# Fitting a nanobody to beta-glucosidase BoGH3A

A site made of β-strands and neighboring loops poses a chemical problem. A binder must cover nonpolar surface while finding partners for the polar groups it takes away from water, all with side chains that fit the available space. Here the target is the Prevotella beta-glucosidase BoGH3A, possibly just one domain of it, and the binder is a 116-residue nanobody.

Target sequence: MSYTTFVYSDLQFSKQKIRADENCVVSCTIRNSGSRSGDEVVQLYIRDELASVSRPMMELKGFQRVNLQAGESKKIEFGITPEMLSMLNEQMQRVVEPGTFRIMIGASANDIRLRGIIEIL

Starting nanobody: QVQLVESGGGLVQPGGRLRLSCAASGFTFRIQLMQWYRQSPGTERELVAAILRSSGSADYGDSVKGRFTISRDNAKTTVYLEMNSLKPEDTATYYCSAQDFRGTYWGRGTQVTVSS

Structure prediction before any mutation:
């Protein structure tokens, strides 16, 4: 494979403890550490750590393509919205339950590079 | 456990149009992202377009923005690539890709040739 390599760093949140109706922003820096330009499809996954109903798990909630020259870096931001955190409860109502959500950024579901947590109050 | 079959490739003149299809079969319920890649002989595979299954949000490679459109039909588990204003530089084998939480699946590809 003659593809370049990407380094993920500097995971940051605008807020890590939020109300169920608030947005927050997660960001990170992607750097092309290889010697060739290339594309990376940067993916945002969310997992509810303590869902009140059984859910399979990591859900892909967003993605952004970046093209970076050798040595180039770019800051990537994802909005995290109530809709992304919502689930159907036992009464078939769409709600955001209090609890811990794992926020993951990577190149695929099997290649997670950065992990963080937000709490819903 | 996911099989992807591309179709719709062929020979077309510059300025022409083609529509590629990629049908997914097997255990498709967990597919979250579908993509089109292309590769010409002697080059690396490049991203053409990607679409999020849940929302339909899409993105494109720089060389095809404004000319290509990705779309999906979740009921058929199918993704499409509408290719307009085709150029000789678009000549490549086009591959469909799908991702679920277990990994990435690839189709066998369909050839698109743009020549006068």
């Amino acid at each position: 494979m003659s593809y370049t390599t990407f380094v993920y760093s500097d995971l940051q949140f605008s807020k890590q403890k939020i109300r169920a109706d608030e947005n927050c922003v997660v960001s990170c820096t992607i750097r092309n550490s290889g010697s060739r330009s290339g594309d990376e499809v940067v993916q945002l996954y969310i997992r509810d750590e303590l869902a009140s109903v059984s859910r399979p798990m990591m859900e892909l909630k967003g993605f952004q393509r970046v093209n970076l020259q050798a040595g180039e870096s770019k800051k990537i931001e994802f909005g995290i919205t109530p809709e992304m955190l919502s689930m159907l409860n036992e009464q078939m109502q769409r709600v955001v339950e209090p609890g811990t959500f794992r926020i993951m950024i990577g190149a695929s579901a099997n290649d997670i590079r950065l992990r963080g947590i937000i709490e819903i109050l | 456990q996911v099989q992807l079959v591309e179709s719709g490739g062929g020979l077309v003149q510059p300025g022409g149009r083609l529509r590629l299809s990629c049908a997914a079969s097997g255990f498709t319920f967990r597919i979250q992202l579908m993509q089109w890649y292309r590769q010409s002989p002697g080059t690396e595979r490049e991203l053409v377009a990607a679409i999020l299954r849940s929302s339909g949000s899409a993105d494109y490679g720089d060389s095809v923005k404004g000319r290509f459109t990705i779309s999906r039909d979740n009921a058929k588990t199918t993704v499409y690539l509408e290719m307009n204003s085709l150029k000789p530089e678009d000549t490549a084998t086009y591959y469909c890709s799908a991702q679920d939480f277990r990994g990435t699946y690839w189709g066998r590809g369909t050839q698109v040739t743009v020549s006068s």

All structures and outcomes here are computed predictions, and none has been confirmed by experiment. Numbering runs sequentially along each chain and follows no antibody scheme. Every change is in the nanobody and is made on the running best, initially the starting design, which has no reliably modelled binding position.

## Variant 1

What happens on changing Ala50 to Tyr in CDR2, where no contacts can yet be assigned?

Prediction: The variant ranks worse and is dropped. Its position on the target is also uncertain, so contacts cannot explain the result.

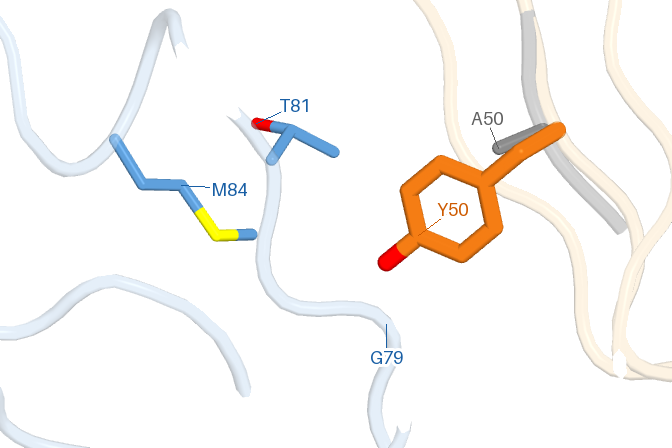
Ala50 to Tyr near target Gly79, Thr81 and Met84, with the old binder overlaid on the new pose (old side chain gray, new orange, target blue). Only one of the repeated predictions is pictured each time, with dashes for its possible hydrogen bonds; the discussion ignores those that don't recur across predictions.

## Variant 2

Neither Gln32 in CDR1 nor Leu52 in CDR2 has a known partner. What follows from Gln32 to Val with Leu52 to Asn?

Prediction: The pair is expected to reduce affinity, and the starting design stays. The placement remains unreliable, and neither change can be singled out.

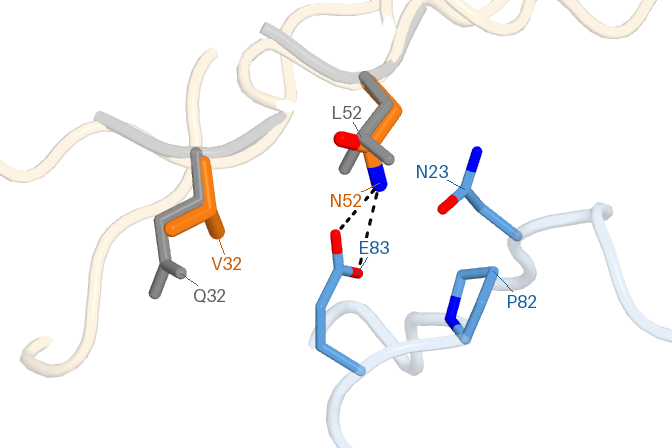
Gln32 to Val and Leu52 to Asn with target Asn23, Pro82 and Glu83, the old binder overlaid on the new pose.

## Variant 3

How does Leu52 to His fare, at this CDR2 position with no established contacts?

Prediction: It ranks better and becomes the running best. The nanobody now has a defined position, with His52 hydrogen-bonding to the backbone of target Leu60 and resting against Leu60 and Phe63. Histidine probably suits this spot because its ring can both cover nonpolar surface and satisfy a backbone group, whereas leucine's side chain cannot hydrogen-bond.

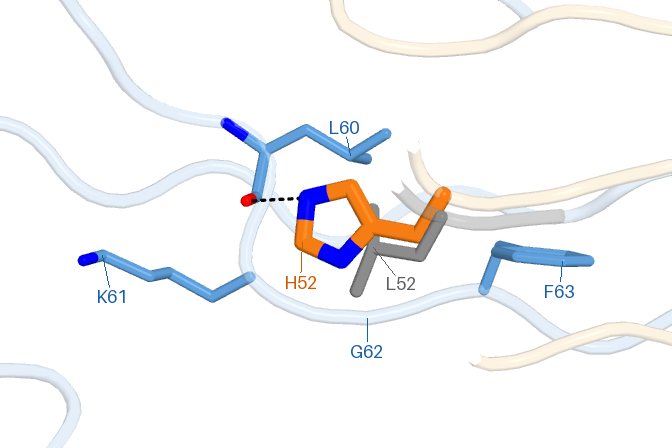
Leu52 to His with target Leu60, Lys61, Gly62 and Phe63.

## Variant 4

In CDR2, Arg53 has no consistent partner and Ser57 only grazes target Phe63. What do Arg53 to Met and Ser57 to Tyr do together?

Prediction: They are expected to enhance affinity greatly, and both are carried forward. Tyr57 lies against Phe63, while Met53 makes no lasting contact. The gain comes despite the loss of Gln32's hydrogen bond to the target Met58 backbone and Asp59's contact with Phe63. Aromatic packing is a plausible cause, but removing arginine's charge may also matter, and the changes are not tested separately.

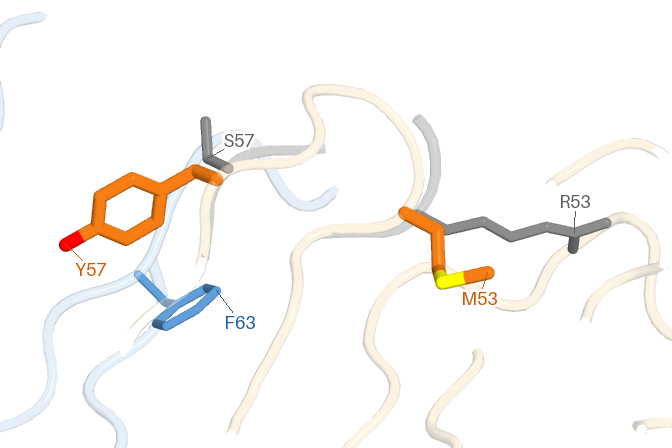
Arg53 to Met and Ser57 to Tyr with target Phe63.

## Variant 5

Gln32 in CDR1 rests on target Glu59 and Leu60 and hydrogen-bonds to the Leu60 backbone, while Gln99 in CDR3 hydrogen-bonds to target Gln43. What comes of Gln32 to Ser with Gln99 to Tyr?

Prediction: The variant ranks far worse and is discarded. It no longer settles reliably on the target. Serine may be too short to reach the backbone, and tyrosine may be too bulky beside Gln43; either could be responsible.

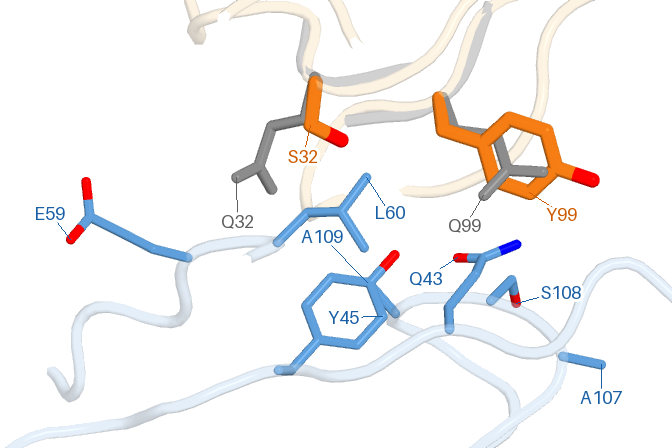
Gln32 to Ser and Gln99 to Tyr, overlaid on the earlier pose with target Gln43, Tyr45, Glu59 and Leu60.

## Variant 6

Ile51 in CDR2 brushes target Phe63, and the backbone of Arg102 in CDR3 hydrogen-bonds to target Asn110. How does Ile51 to Met with Arg102 to Ser compare?

Prediction: A large reduction in affinity is expected, so neither change is kept. The binding position becomes uncertain. The old contacts explain little, since Ile51's is marginal and serine retains a backbone able to hydrogen-bond.

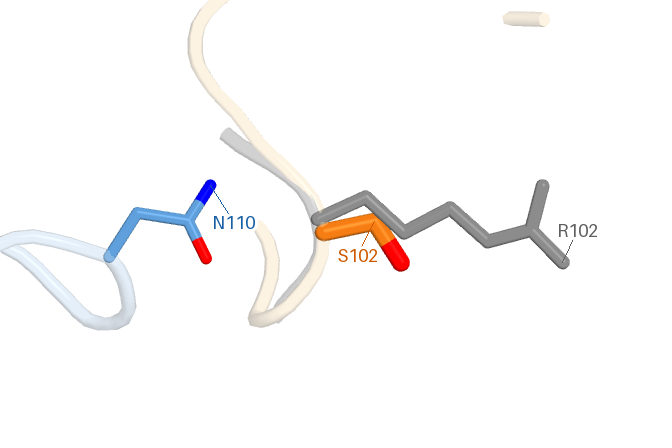
Arg102 to Ser, overlaid on the earlier pose with target Asn110.

## Variant 7

Asp59 in CDR2 sits against target Arg65. What is the effect of Asp59 to Tyr?

Prediction: This change alone ranks far worse and is rejected. No dependable complex emerges. A small, negatively charged side chain complements arginine, so the loss of charge, the added bulk or both probably account for the drop.

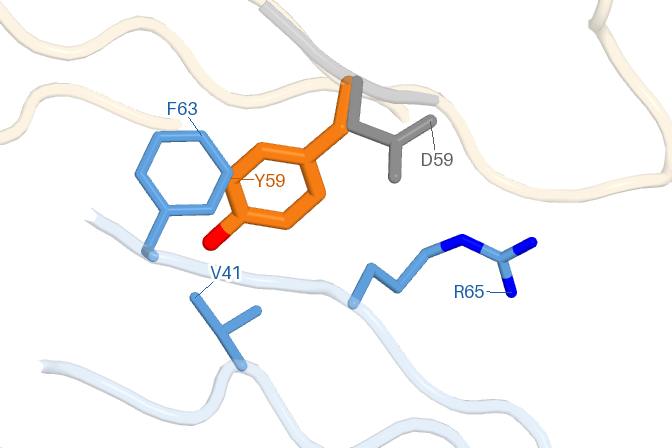
Asp59 to Tyr, overlaid on the earlier pose with target Val41, Phe63 and Arg65.

## Variant 8

Leu33 in CDR1 nestles against target Leu60 and Phe63, and Phe101 in CDR3 skims target Ala109 and Asn110. What about Leu33 to Ile with Phe101 to Arg?

Prediction: Affinity is expected to fall sharply, and the running best stands. The variant has no clear placement. Isoleucine branches closer to the backbone and may fit the nonpolar patch poorly, but swapping an aromatic ring for a positive charge could matter as much.

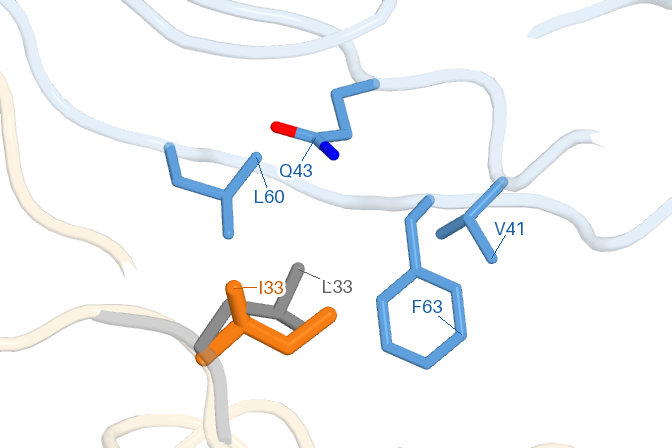
Leu33 to Ile, overlaid on the earlier pose with target Val41, Gln43, Leu60 and Phe63.

## Variant 9

Ala58 in CDR2 makes only glancing contact with target Phe63. How does Ala58 to Leu rank?

Prediction: It ranks far worse and is set aside. The modelled arrangement loses its certainty. So light a contact does not explain this, though a larger side chain might disturb the stretch that presents the nanobody's Tyr57 and Asp59.

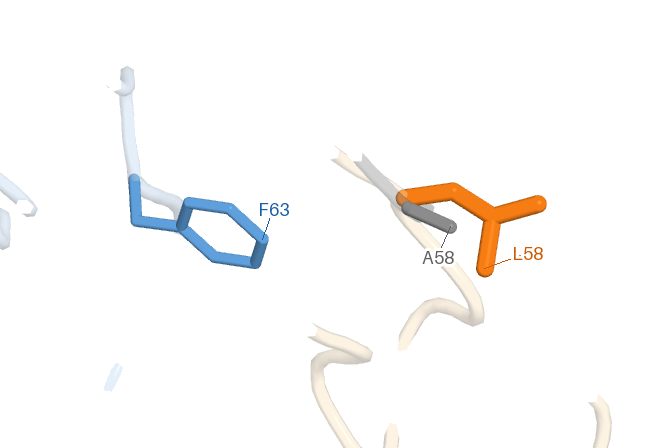
Ala58 to Leu, overlaid on the earlier pose with target Phe63.

## Variant 10

Ala50 and Tyr57, both in CDR2, press against target Phe63. What results from Ala50 to Tyr with Tyr57 to Asp?

Prediction: The combination is expected to reduce affinity greatly and is not kept. It cannot be placed with confidence. Tyrosine may overfill the space at position 50, where it also fared poorly in variant 1, and aspartate puts a charge where a ring met Phe63.

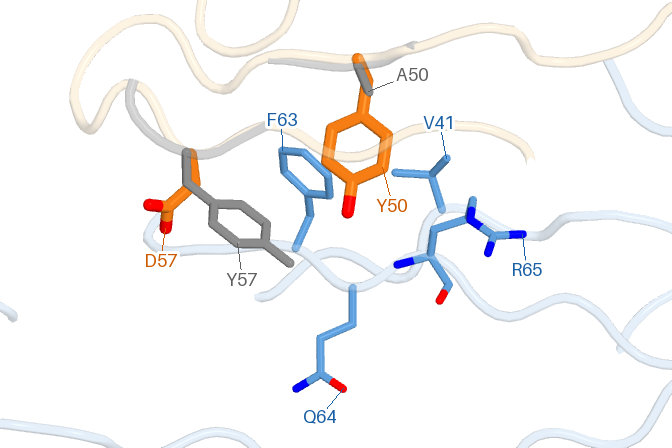
Ala50 to Tyr and Tyr57 to Asp, overlaid on the earlier pose with target Val41, Phe63, Gln64 and Arg65.

## Variant 11

Arg102 in CDR3 bonds to target Asn110 through its backbone. What does Arg102 to Thr do?

Prediction: The variant ranks far worse, and arginine stays. The binding position is again unresolved. This single change shows that the side chain matters even though the hydrogen bond belongs to the backbone. Arginine may favor the necessary loop shape, which would also fit the serine result in variant 6.

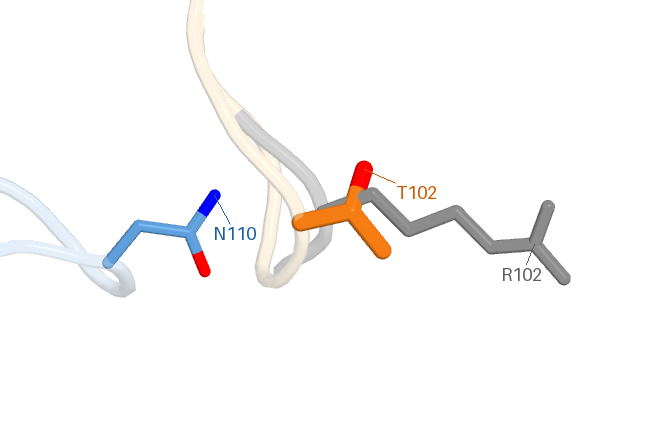
Arg102 to Thr, overlaid on the earlier pose with target Asn110.

## Variant 12

Ile51 in CDR2 lies just within reach of target Phe63. What follows from Ile51 to Phe?

Prediction: A steep loss of affinity is expected, and the change is dropped. No trustworthy placement remains. Position 51 commonly points into a nanobody's core, so a different shape there, whether phenylalanine or the earlier methionine, may distort CDR2.

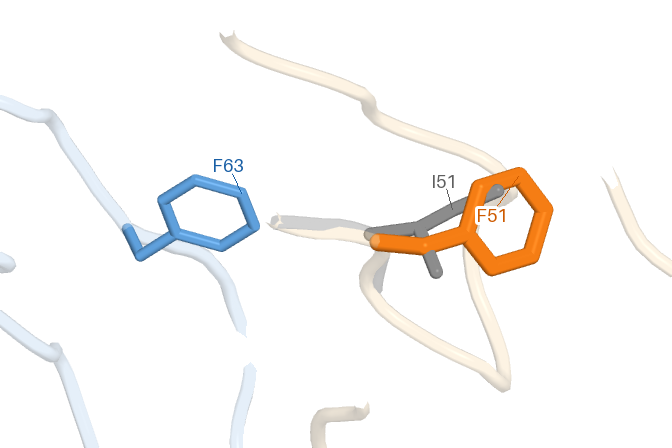
Ile51 to Phe, overlaid on the earlier pose with target Phe63.

## Variant 13

In CDR2, Tyr57 rests on target Phe63 and Asp59 on target Arg65. How do Tyr57 to Asp and Asp59 to Ser fare together?

Prediction: They rank far worse and are discarded. The complex is still defined, but Asp57 hardly reaches Phe63, and Ser59 contacts Phe63 in place of Arg65. His52 loses its contact with target Lys61, while the nanobody's Lys65 is no longer near the like-charged target Arg65. Any relief of repulsion apparently fails to offset losing the ring and the acid beside Arg65.

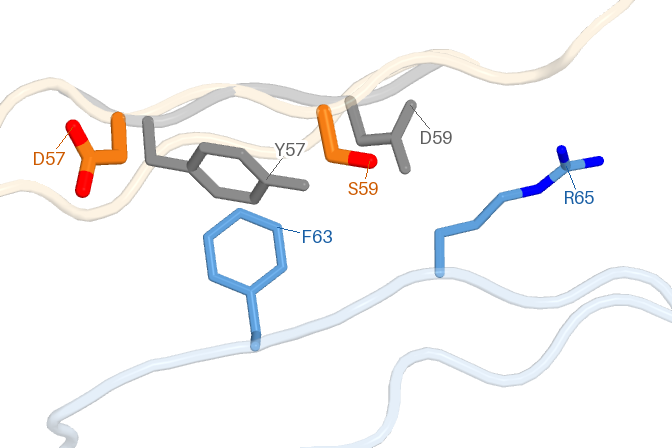
Tyr57 to Asp and Asp59 to Ser with target Phe63 and Arg65.

## Variant 14

Leu33 in CDR1 covers target Leu60 and Phe63, and Gly103 in CDR3 grazes target Asn110. What comes of Leu33 to Met with Gly103 to Asp?

Prediction: The pair is expected to reduce affinity markedly, leaving the running best unchanged. Its placement is unreliable. Flexible methionine may fill the patch less well than leucine, or aspartate may bring unwelcome bulk and charge to CDR3.

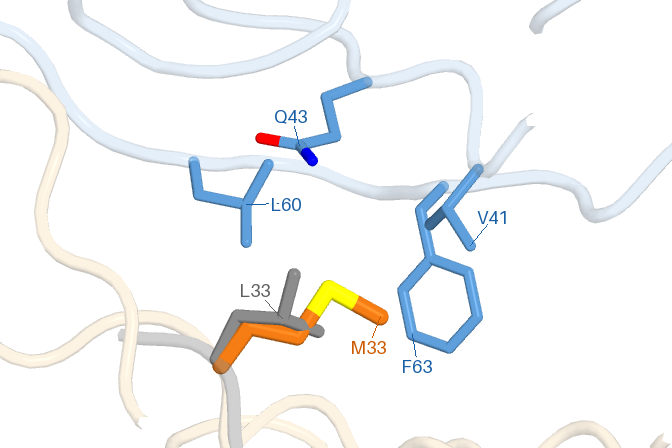
Leu33 to Met, overlaid on the earlier pose with target Val41, Gln43, Leu60 and Phe63.

## Variant 15

In CDR3, Asp100 lightly contacts target Ala109, and Gly103 does the same with target Asn110. What is the effect of Asp100 to Asn with Gly103 to Ala?

Prediction: The variant ranks better and becomes the running best. Both new residues still make only light contact, but the interface grows elsewhere. Gln32 regains its hydrogen bond to the target Met58 backbone, Asp59 returns to target Phe63, and Phe101 now leans on target Met57. Removing a charge or stiffening the loop may let the nanobody seat more closely.

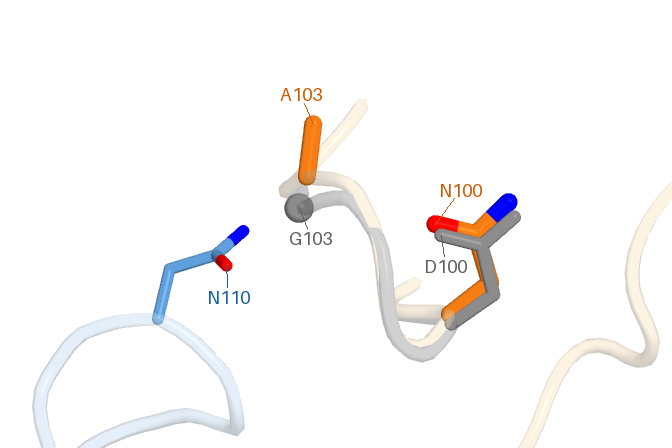
Asp100 to Asn and Gly103 to Ala with target Asn110.

## Variant 16

Ala103 in CDR3 brushes target Asn110. What happens with Ala103 to Gly, leaving Asn100 in place?

Prediction: It ranks about the same, so the running best keeps alanine. The backbone hydrogen bond to Asn110 passes from Arg102 to Gly103. Since the methyl group makes little difference, Asp100 to Asn probably supplied most of the gain in variant 15.

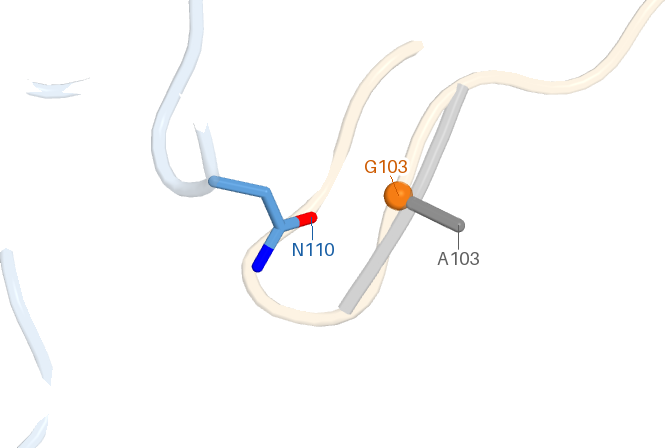
Ala103 to Gly with target Asn110.

## Variant 17

In CDR2, Tyr57 lies against target Phe63 and Ala58 skims it. How does Tyr57 to Asp with Ala58 to Gln compare?

Prediction: Affinity is expected to drop greatly, and neither change is kept. The binding position becomes doubtful. The result fits both a need for a ring at 57 and limited room at 58, without separating them.

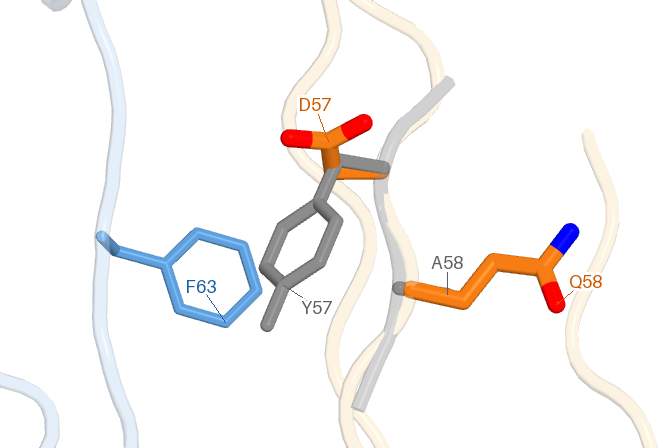
Tyr57 to Asp and Ala58 to Gln, overlaid on the earlier pose with target Phe63.

## Variant 18

Leu33 in CDR1 contacts target Leu60 and Phe63, and Gln99 in CDR3 hydrogen-bonds to target Gln43. What results from Leu33 to Val with Gln99 to Leu?

Prediction: The variant ranks far worse and is rejected. It finds no convincing position. Valine probably covers less of the nonpolar patch, and leucine's side chain cannot hydrogen-bond to Gln43, but their contributions remain entangled.

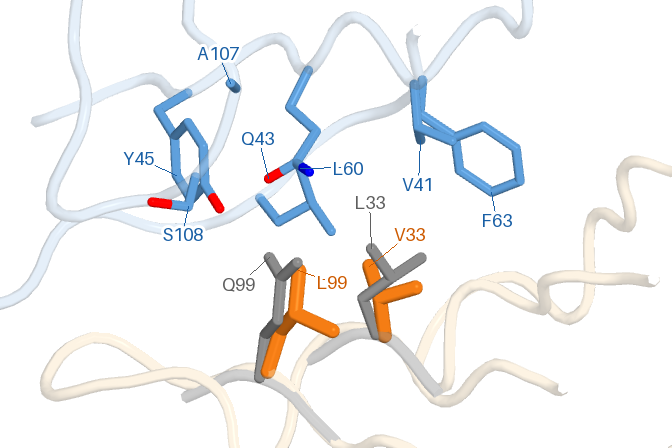
Leu33 to Val and Gln99 to Leu, overlaid on the earlier pose with target Gln43, Tyr45, Leu60 and Phe63.

## The resulting design

The overall best is variant 15, which ranks far better than the start and has a confidently predicted interface. It carries Leu52 to His, Arg53 to Met, Ser57 to Tyr, Asp100 to Asn and Gly103 to Ala.

Final nanobody: QVQLVESGGGLVQPGGRLRLSCAASGFTFRIQLMQWYRQSPGTERELVAAIHMSSGYADYGDSVKGRFTISRDNAKTTVYLEMNSLKPEDTATYYCSAQNFRATYWGRGTQVTVSS

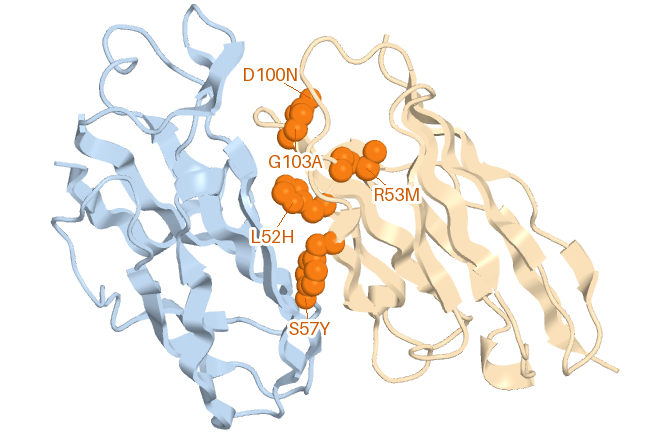
The final complex, with the target pale blue, the nanobody pale orange and side chains that differ from the start as orange spheres.

## What this target wants

The predictions favor close nonpolar packing around target Phe63 and Leu60. The nanobody supplies leucine at 33, a small alanine at 50, an aromatic ring at 57, and histidine at 52, which also bonds to the Leu60 backbone. Nearby, its Phe29 and Phe101 cover target Met57.

Polar partners surround this patch. Gln32 reaches the backbone of target Met58 and Leu60, Gln99 pairs with target Gln43, and the Arg102 backbone bonds to target Asn110. Target Arg65 forms salt bridges with Asp59 and Asp62 and a hydrogen bond with the Tyr60 backbone. Of the framework contacts, none of which is varied, Glu44 also pairs with target Arg36, and Leu47 rests on target Asp39, Val41 and Arg65.

The predictions also favor neutral asparagine at 100 and accept either glycine or alanine at 103. Single changes argue against added bulk at 50, 51 and 58, tyrosine in place of Asp59, and threonine in place of Arg102. Aspartate at 57 and replacements for Gln32, Leu33, Gln99 or Phe101 also look unfavorable, though that evidence comes only from paired changes.